# Fitting an antibody Fv to an HdeA/HdeB family protein

The site on this HdeA/HdeB family protein from Paracoccus solventivorans poses a mixed chemical problem. Its largely helical surface puts exposed carboxylates beside methionines and other nonpolar side chains, so a binder has to cover the greasy parts without burying a charge unpaired.

Target sequence: MMRNLLFACLLAALGLWPALPAHAQAVNDYPTETRVEYALACMAVNGETPESLRRCSCAIDAIADVLPYDSYVQAETVLRMRQTTGERSAMFRGSPVMEALVAELHRAEAEAEILCF

Starting Fv: VH: EVKLEESGGGLVQPGGSLKLSCAASGFTLGFPGMSWVRQTPDKRLELVAATYTASGDTYYPDSVKGRFTISRDRAKNTLYLQMSSLKSEDTAMYYCTRGTVEKPGMLDYWGQGTLVTVSA VL: DIVMTQSQKFMSTSVGDRVTVTCKASQNVKNHVAWYQQKPGQSPKGLIYSADFRASGVPDRFIGSGSGTDFTLTISNVQSGDLAEYFCQQSYSLLPTFGAGTKLELK

Here is the predicted structure of the unmutated complex.
């Protein structure tokens, strides 16, 4: 009994705790402006209330946890360009690479919805 | 001011291995489309490895599949090409390349290349 | 693999002329074709994407055209700085492929 307690105290005193990984929280690499723009667009759909602000802010941060900013920008650009009319918008549809980028964003958004809504 | 700088080329014997590096600046290593394109002595261009999404998708032509591996280190902003079981036909200038969604399908940025020579 | 065929390896021209470089795909690639210029000792440079859109800073005399299987790069009013090798590339598949190149030379 005593020897086991002393052993535990000795390990603690010697700093042999496995450092809990300082949880290498994914650094949020999204600029403030991008996160604000997302939240504003999200609130336009979900209501302009303090609760919607909280949920929409949660959503963009949840997206940032799984999707690097550069990947977000690429997918968002594809989606924005598809909303234009004429010949230019057509080049942003049917490309396997662009479909993969958009699908990656949609998966991140689905995870954020589960977590935040 | 996107810059791509390849390194790690050199002379190797058949059956050997080599790891190429591409240091990137002016953007975070991301996507769309980082790839390695080689130019053989007859000036033919061949994409030998590509990755398009953050989820780690990779694509290779049959000529190198199973022998070459593309990877990235986001902390170092560096793209790699691990080459193994090298053959004389792998002798080429190896370029690191990046596309953009604004120019769909174009490899818009190219490094200066690093030379790989495979000979006995 | 999708094969991109540039049937002319060399083309002779003079400054001020108009030249047309051709590229044929082994299957329908829609408009998913890019063109590159490569000068000696340099890396390739993108000229045209999506068959007929010029990349930023590319002069108006470079004109891409085509869809499906037949594509052209036309250079009007050829300048001495245009003497280079030109490659087509498809991006219809996740594994892009290139033509063998066409070298533009002075007569």

Structures and outcomes here all come from computation, with no assay behind them. Numbering is sequential along each chain, and antibody residues are marked heavy or light. Each variant is built on and compared with the template, the best design so far.

At the outset, heavy CDR-H1 and CDR-H2 face target P68, D70, Q74, V97 and E104. CDR-H3 reaches target V78, M91, F92 and M98, while the light chain covers M91 and P96.

## Heavy G30S and A54S, light S50N and Y92K

Heavy G30 grazes target D70, while heavy A54 rests on P68 and makes a backbone hydrogen bond to E104. Light S50 lies against target M91, and light Y92 skims P96. The predicted binding verdict is favorable, and this variant becomes the template.

Heavy S54 adds hydrogen bonds to target S71 and E104, and heavy S30 packs against D70. The light replacements keep their predecessors' contacts. Heavy V101 gains target M98, though heavy R98 loses its salt bridge to D70 and light F53 leaves E87. Small hydroxyls plausibly suit this acidic edge, but no mutation is isolated.

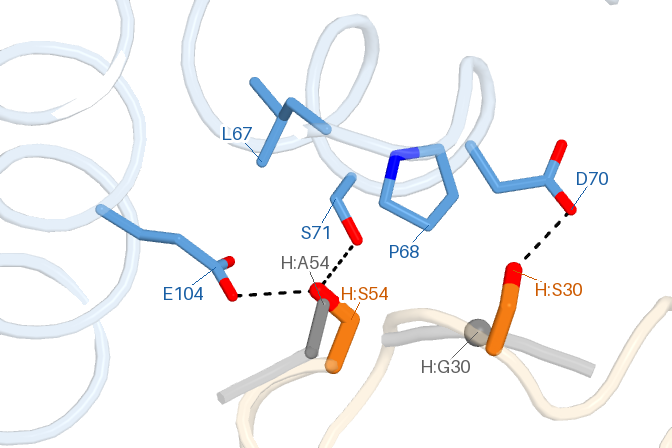
Heavy A54S and G30S near target P68, D70, S71 and E104, with old side chains gray, new ones orange and target residues blue. Dashes in these pictures mark polar contacts in a single prediction; the description keeps to bonds found in a majority of the models.

## Heavy F31T, light N50T and F53R

Heavy F31 lies on target Q74, light N50 on M91, and light F53 on R88 and M91. Modeled together, these mutations appear to impair binding severely.

No reliable pose emerges. Both aromatic rings are gone, and an arginine might be repelled by target R88, but that is conjecture.

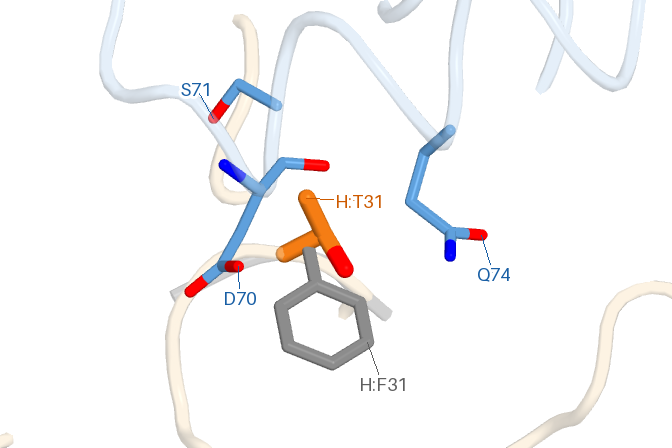
Heavy F31T overlaid on the template's pose, beside target D70, S71 and Q74.

## Heavy T28Y and S55L, light L94A

Heavy T28 brushes target D70, heavy S55 bonds to E104 through the backbone, and light L94 covers P96 and V97. The computed outcome is a less stable complex.

Heavy Y28 remains peripheral, and heavy L55 keeps the backbone bond while packing on target E104. Light A94 no longer reaches target V97, light H32 leaves S95, and light Y49 leaves M91. Thinner nonpolar coverage, or leucine against a carboxylate, could explain the decline.

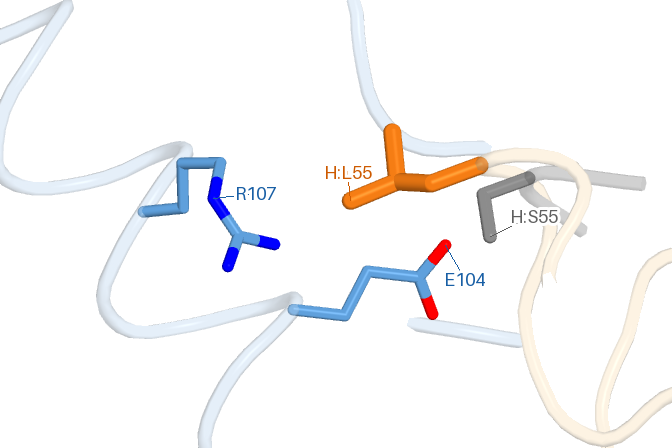
Heavy S55L beside target E104 and R107.

## Heavy S30F, Y52M and P104W

Heavy S30 meets target D70, heavy Y52 covers V97, and heavy P104 nestles among M91, F92 and M98. For this combination, the predicted verdict is strongly unfavorable.

The Fv cannot be placed confidently. Tryptophan may not fit where the compact proline does, though either other mutation could contribute.

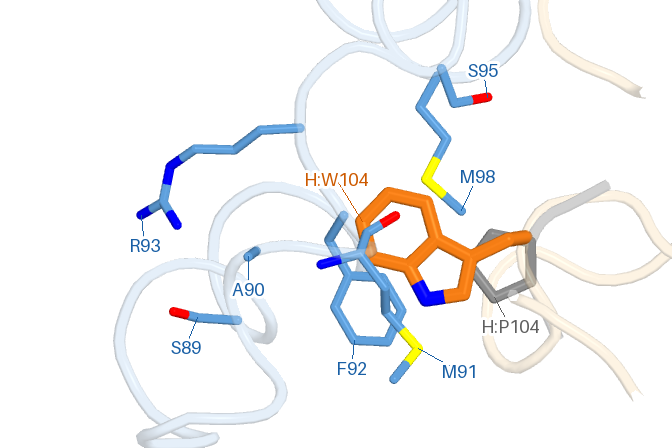
Heavy P104W overlaid on the template's pose, among target M91, F92 and M98.

## Heavy S54A and P104L, light L94H

Heavy S54 hydrogen-bonds to target S71 and E104, heavy P104 contacts M91, F92 and M98, and light L94 spans P96 and V97. In the model, these changes appear to weaken binding.

Heavy A54 loses the hydroxyl's bonds, while light H94 keeps both neighbors. Heavy L104 and V101 lose target M98, and light H32 and Y49 again disengage. New packing by heavy S30 and P32 apparently cannot compensate. This fits a useful role for both the serine and the proline, without separating them.

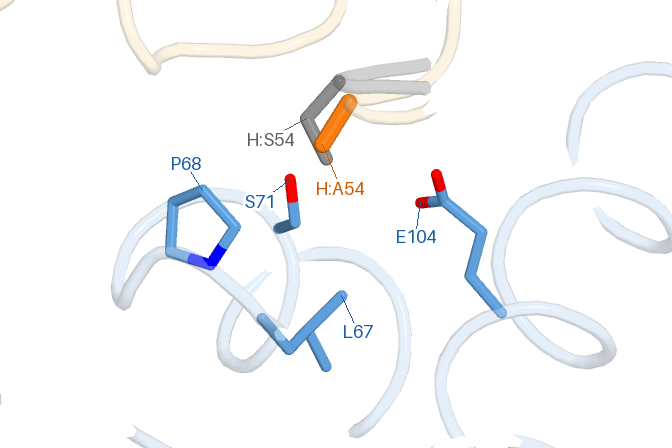
Heavy S54A beside target P68, S71 and E104.

## Heavy S30D, S54Y and S55G

These template serines face the acidic edge, heavy S30 at target D70 and heavy S54 and S55 at E104. The mutations are predicted to destabilize the complex greatly.

There is no trustworthy pose to inspect. Aspartate would confront target D70 with a like charge, and tyrosine could crowd P68.

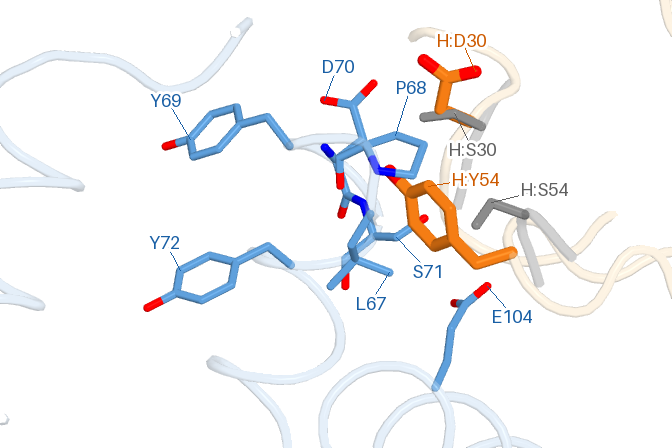
Heavy S54Y and S30D overlaid on the template's pose, near target P68, D70, S71 and E104.

## Heavy F31N, light F53Y and S93D

Heavy F31 contacts target Q74, light F53 lies across R88 and M91, and light S93 just reaches P96. Here the predicted binding verdict is neutral, and the template stays.

Heavy N31 trades its packing for a hydrogen bond to target S71. Light Y53 keeps M91 but not R88, and light D93 remains marginal. Heavy position 31 therefore seems not to require a ring, although gains and losses may be canceling.

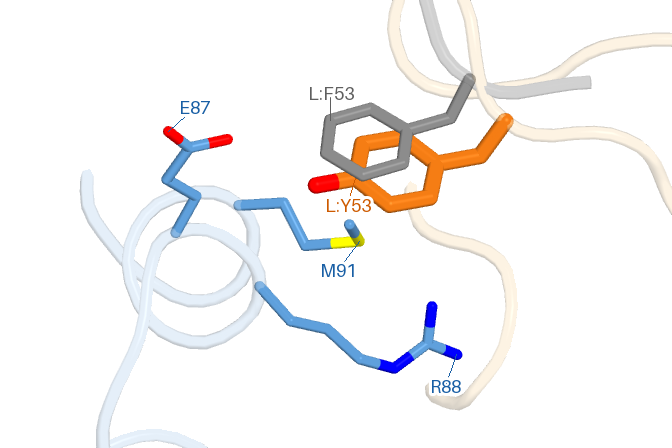
Light F53Y beside target E87, R88 and M91.

## Heavy E102Q, light S91D and S93T

Heavy E102 grazes target T77 and F92, and both light serines sit at the fringe of P96. As modeled, the set appears to enhance binding, and it is carried forward.

Heavy Q102 makes a backbone hydrogen bond to target R88, while light D91 and T93 stay peripheral. Removing a charge beside a nonpolar patch may help, though the light mutations could also contribute.

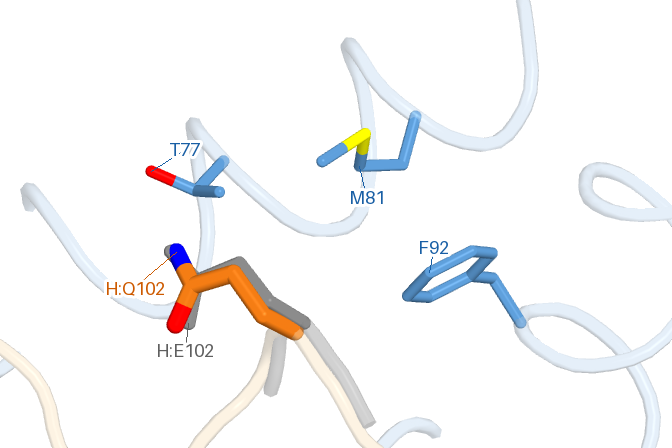
Heavy E102Q beside target T77, M81 and F92.

## Heavy S55G and T100I, light D91P

Heavy S55 makes its backbone bond to target E104, heavy T100 brushes M98, and light D91 skims P96. The computed outcome is a much less stable complex.

No dependable pose is found. Glycine could loosen CDR-H2 and proline could distort CDR-L3, but no contacts are available to test either idea.

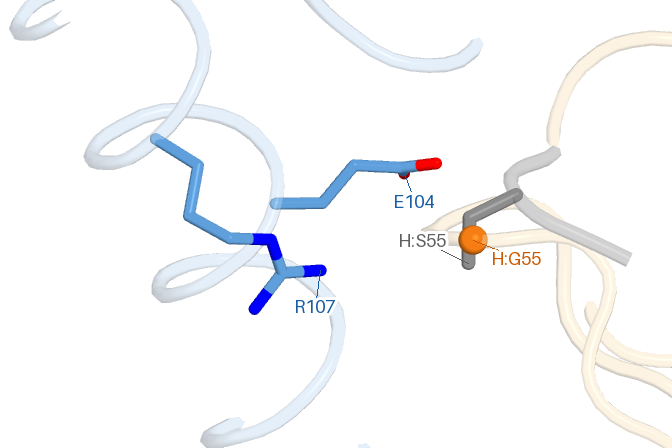
Heavy S55G overlaid on the template's pose, near target E104 and R107.

## Heavy T53R and Q102W, light N50I

Heavy T53 sits against target A100 and L101, heavy Q102 bonds to R88, and light N50 touches M91. Binding is predicted to fare far worse.

The placement is again uncertain. Arginine and tryptophan both add considerable bulk, so crowding is a reasonable guess.

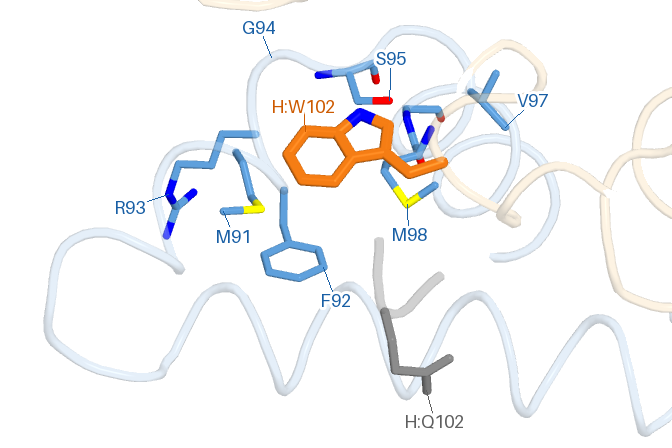
Heavy Q102W overlaid on the template's pose, near target M91, F92 and M98.

## Heavy F31I and S55D, light Y49G

In this template heavy F31 only skims target Q74, and heavy S55 bonds to E104. Light Y49, a framework residue, covers target M91 and hydrogen-bonds to R88. The modeled combination appears to impair binding badly.

It yields no convincing pose. Aspartate would approach the carboxylate of target E104, and glycine would strip a ring from M91. Either could be costly.

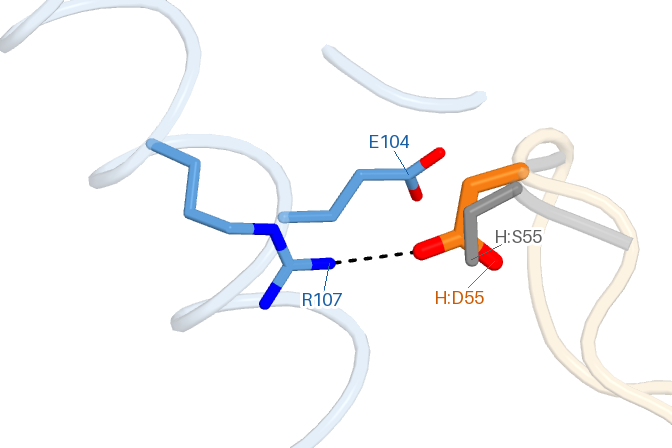
Heavy S55D beside target E104 and R107.

## Heavy G33I and T58K, light T93S

Heavy G33 and T58 have no consistent target contact, and light T93 grazes P96. These mutations are predicted to stabilize the complex, and the variant becomes the template.

Heavy I33 now packs against target L101, and its neighbors settle in, heavy S30 on P68, F31 on Q74 and P32 on D70. Heavy K58 remains out of contact and light S93 marginal. Isoleucine filling a nonpolar gap is the likeliest explanation, though it is not tested alone.

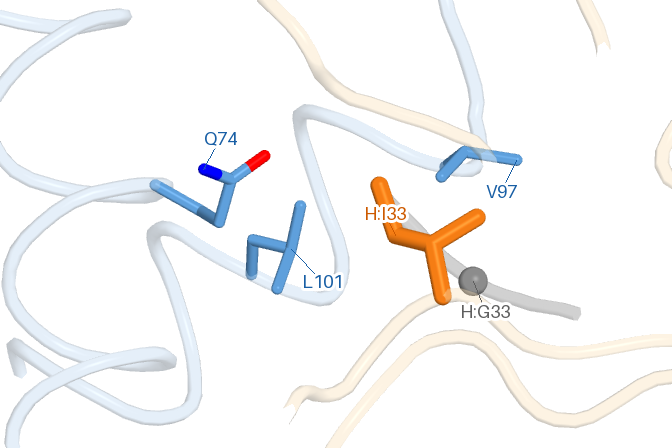
Heavy G33I beside target Q74, V97 and L101.

## Heavy S30G, T53V and Q102E

Heavy S30 now touches target P68 and hydrogen-bonds to D70. Heavy T53 contacts target A100, L101 and E104, and heavy Q102 rests on T77. The predicted verdict is sharply unfavorable.

No pose is secure. Hydroxyls vanish beside both target acids and a negative charge returns, which may together be responsible. The starting design docks with heavy G30 and E102, so neither precludes a pose in itself.

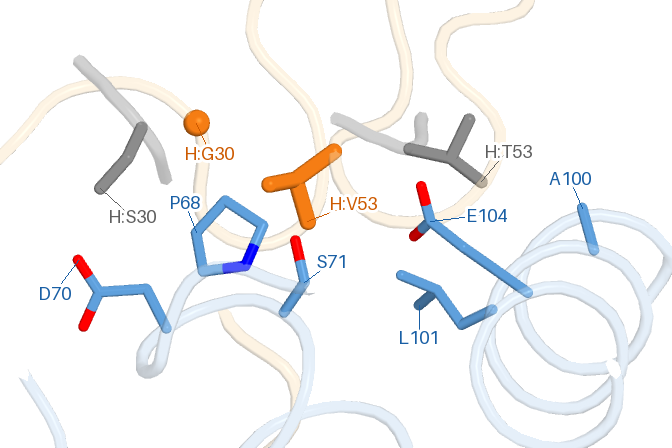
Heavy T53V and S30G overlaid on the template's pose, near target P68, D70, A100, L101 and E104.

## Heavy Y52V and S55G, light Y49V and N50D

Heavy Y52 covers target V97, heavy S55 bonds to E104, and light Y49 and N50 share M91. In the model, this set appears to weaken binding drastically.

The Fv adopts a different pose. Heavy V52 moves to target M91 and F92, heavy G55 brushes S95, and light V49 and D50 make no lasting contact. Losing both tyrosines may remove packing that holds the original orientation.

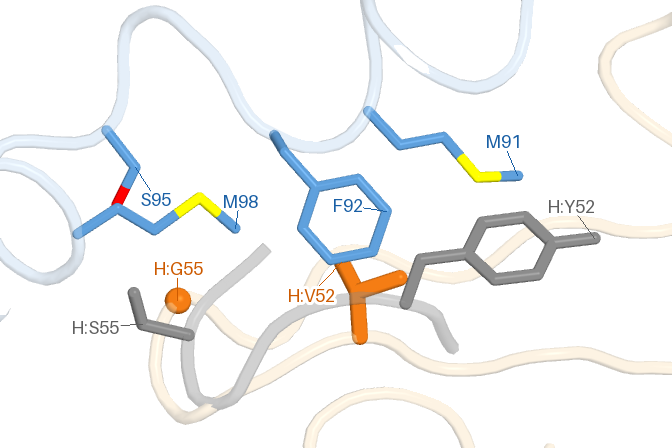
Heavy Y52V and S55G with the template overlaid on the new pose, near target M91, F92, S95 and M98.

## The resulting design

The best design carries heavy G30S, G33I, A54S, T58K and E102Q with light S50N, S91D and Y92K. Light position 93 is back to serine. Predicted binding is far better than at the start, with moderate confidence in the interface.

Final Fv: VH: EVKLEESGGGLVQPGGSLKLSCAASGFTLSFPIMSWVRQTPDKRLELVAATYTSSGDKYYPDSVKGRFTISRDRAKNTLYLQMSSLKSEDTAMYYCTRGTVQKPGMLDYWGQGTLVTVSA VL: DIVMTQSQKFMSTSVGDRVTVTCKASQNVKNHVAWYQQKPGQSPKGLIYNADFRASGVPDRFIGSGSGTDFTLTISNVQSGDLAEYFCQQDKSLLPTFGAGTKLELK

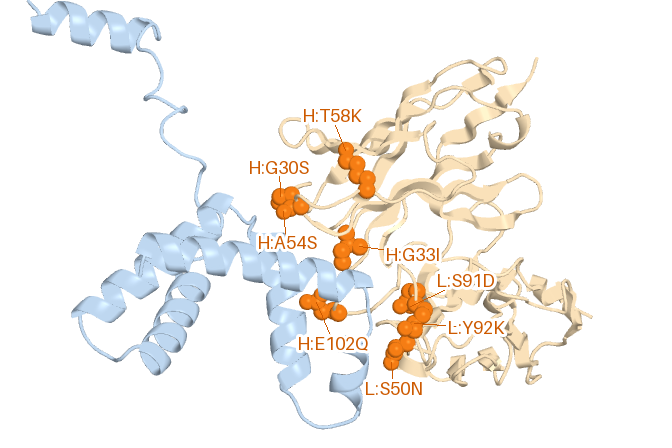
The whole final complex, with the target pale blue, the binder pale orange and side chains that differ from the start as orange spheres.

## What this target wants

Along the acidic edge, the predictions favor small hydroxyl-bearing residues: heavy T28 and S30 at target D70, and heavy T53, S54 and S55 around E104. Across the nonpolar surface, they favor heavy P32 and I33 on target L101, heavy Y52 on V97, heavy V101 between Q74, V78 and M98, and compact heavy P104 among M91, F92 and M98. Neutral glutamine appears to suit heavy 102. Light Y49, N50 and an aromatic at light 53 cover target M91, while light L94 rests on P96.

The predictions argue against carboxylates facing target D70 or E104, extra bulk at heavy 30, 53, 54, 102 or 104, and trimming heavy Y52 or light Y49. Every variant replacing heavy S55 also fares worse. Because mutations always arrive in groups, each of these preferences remains an inference.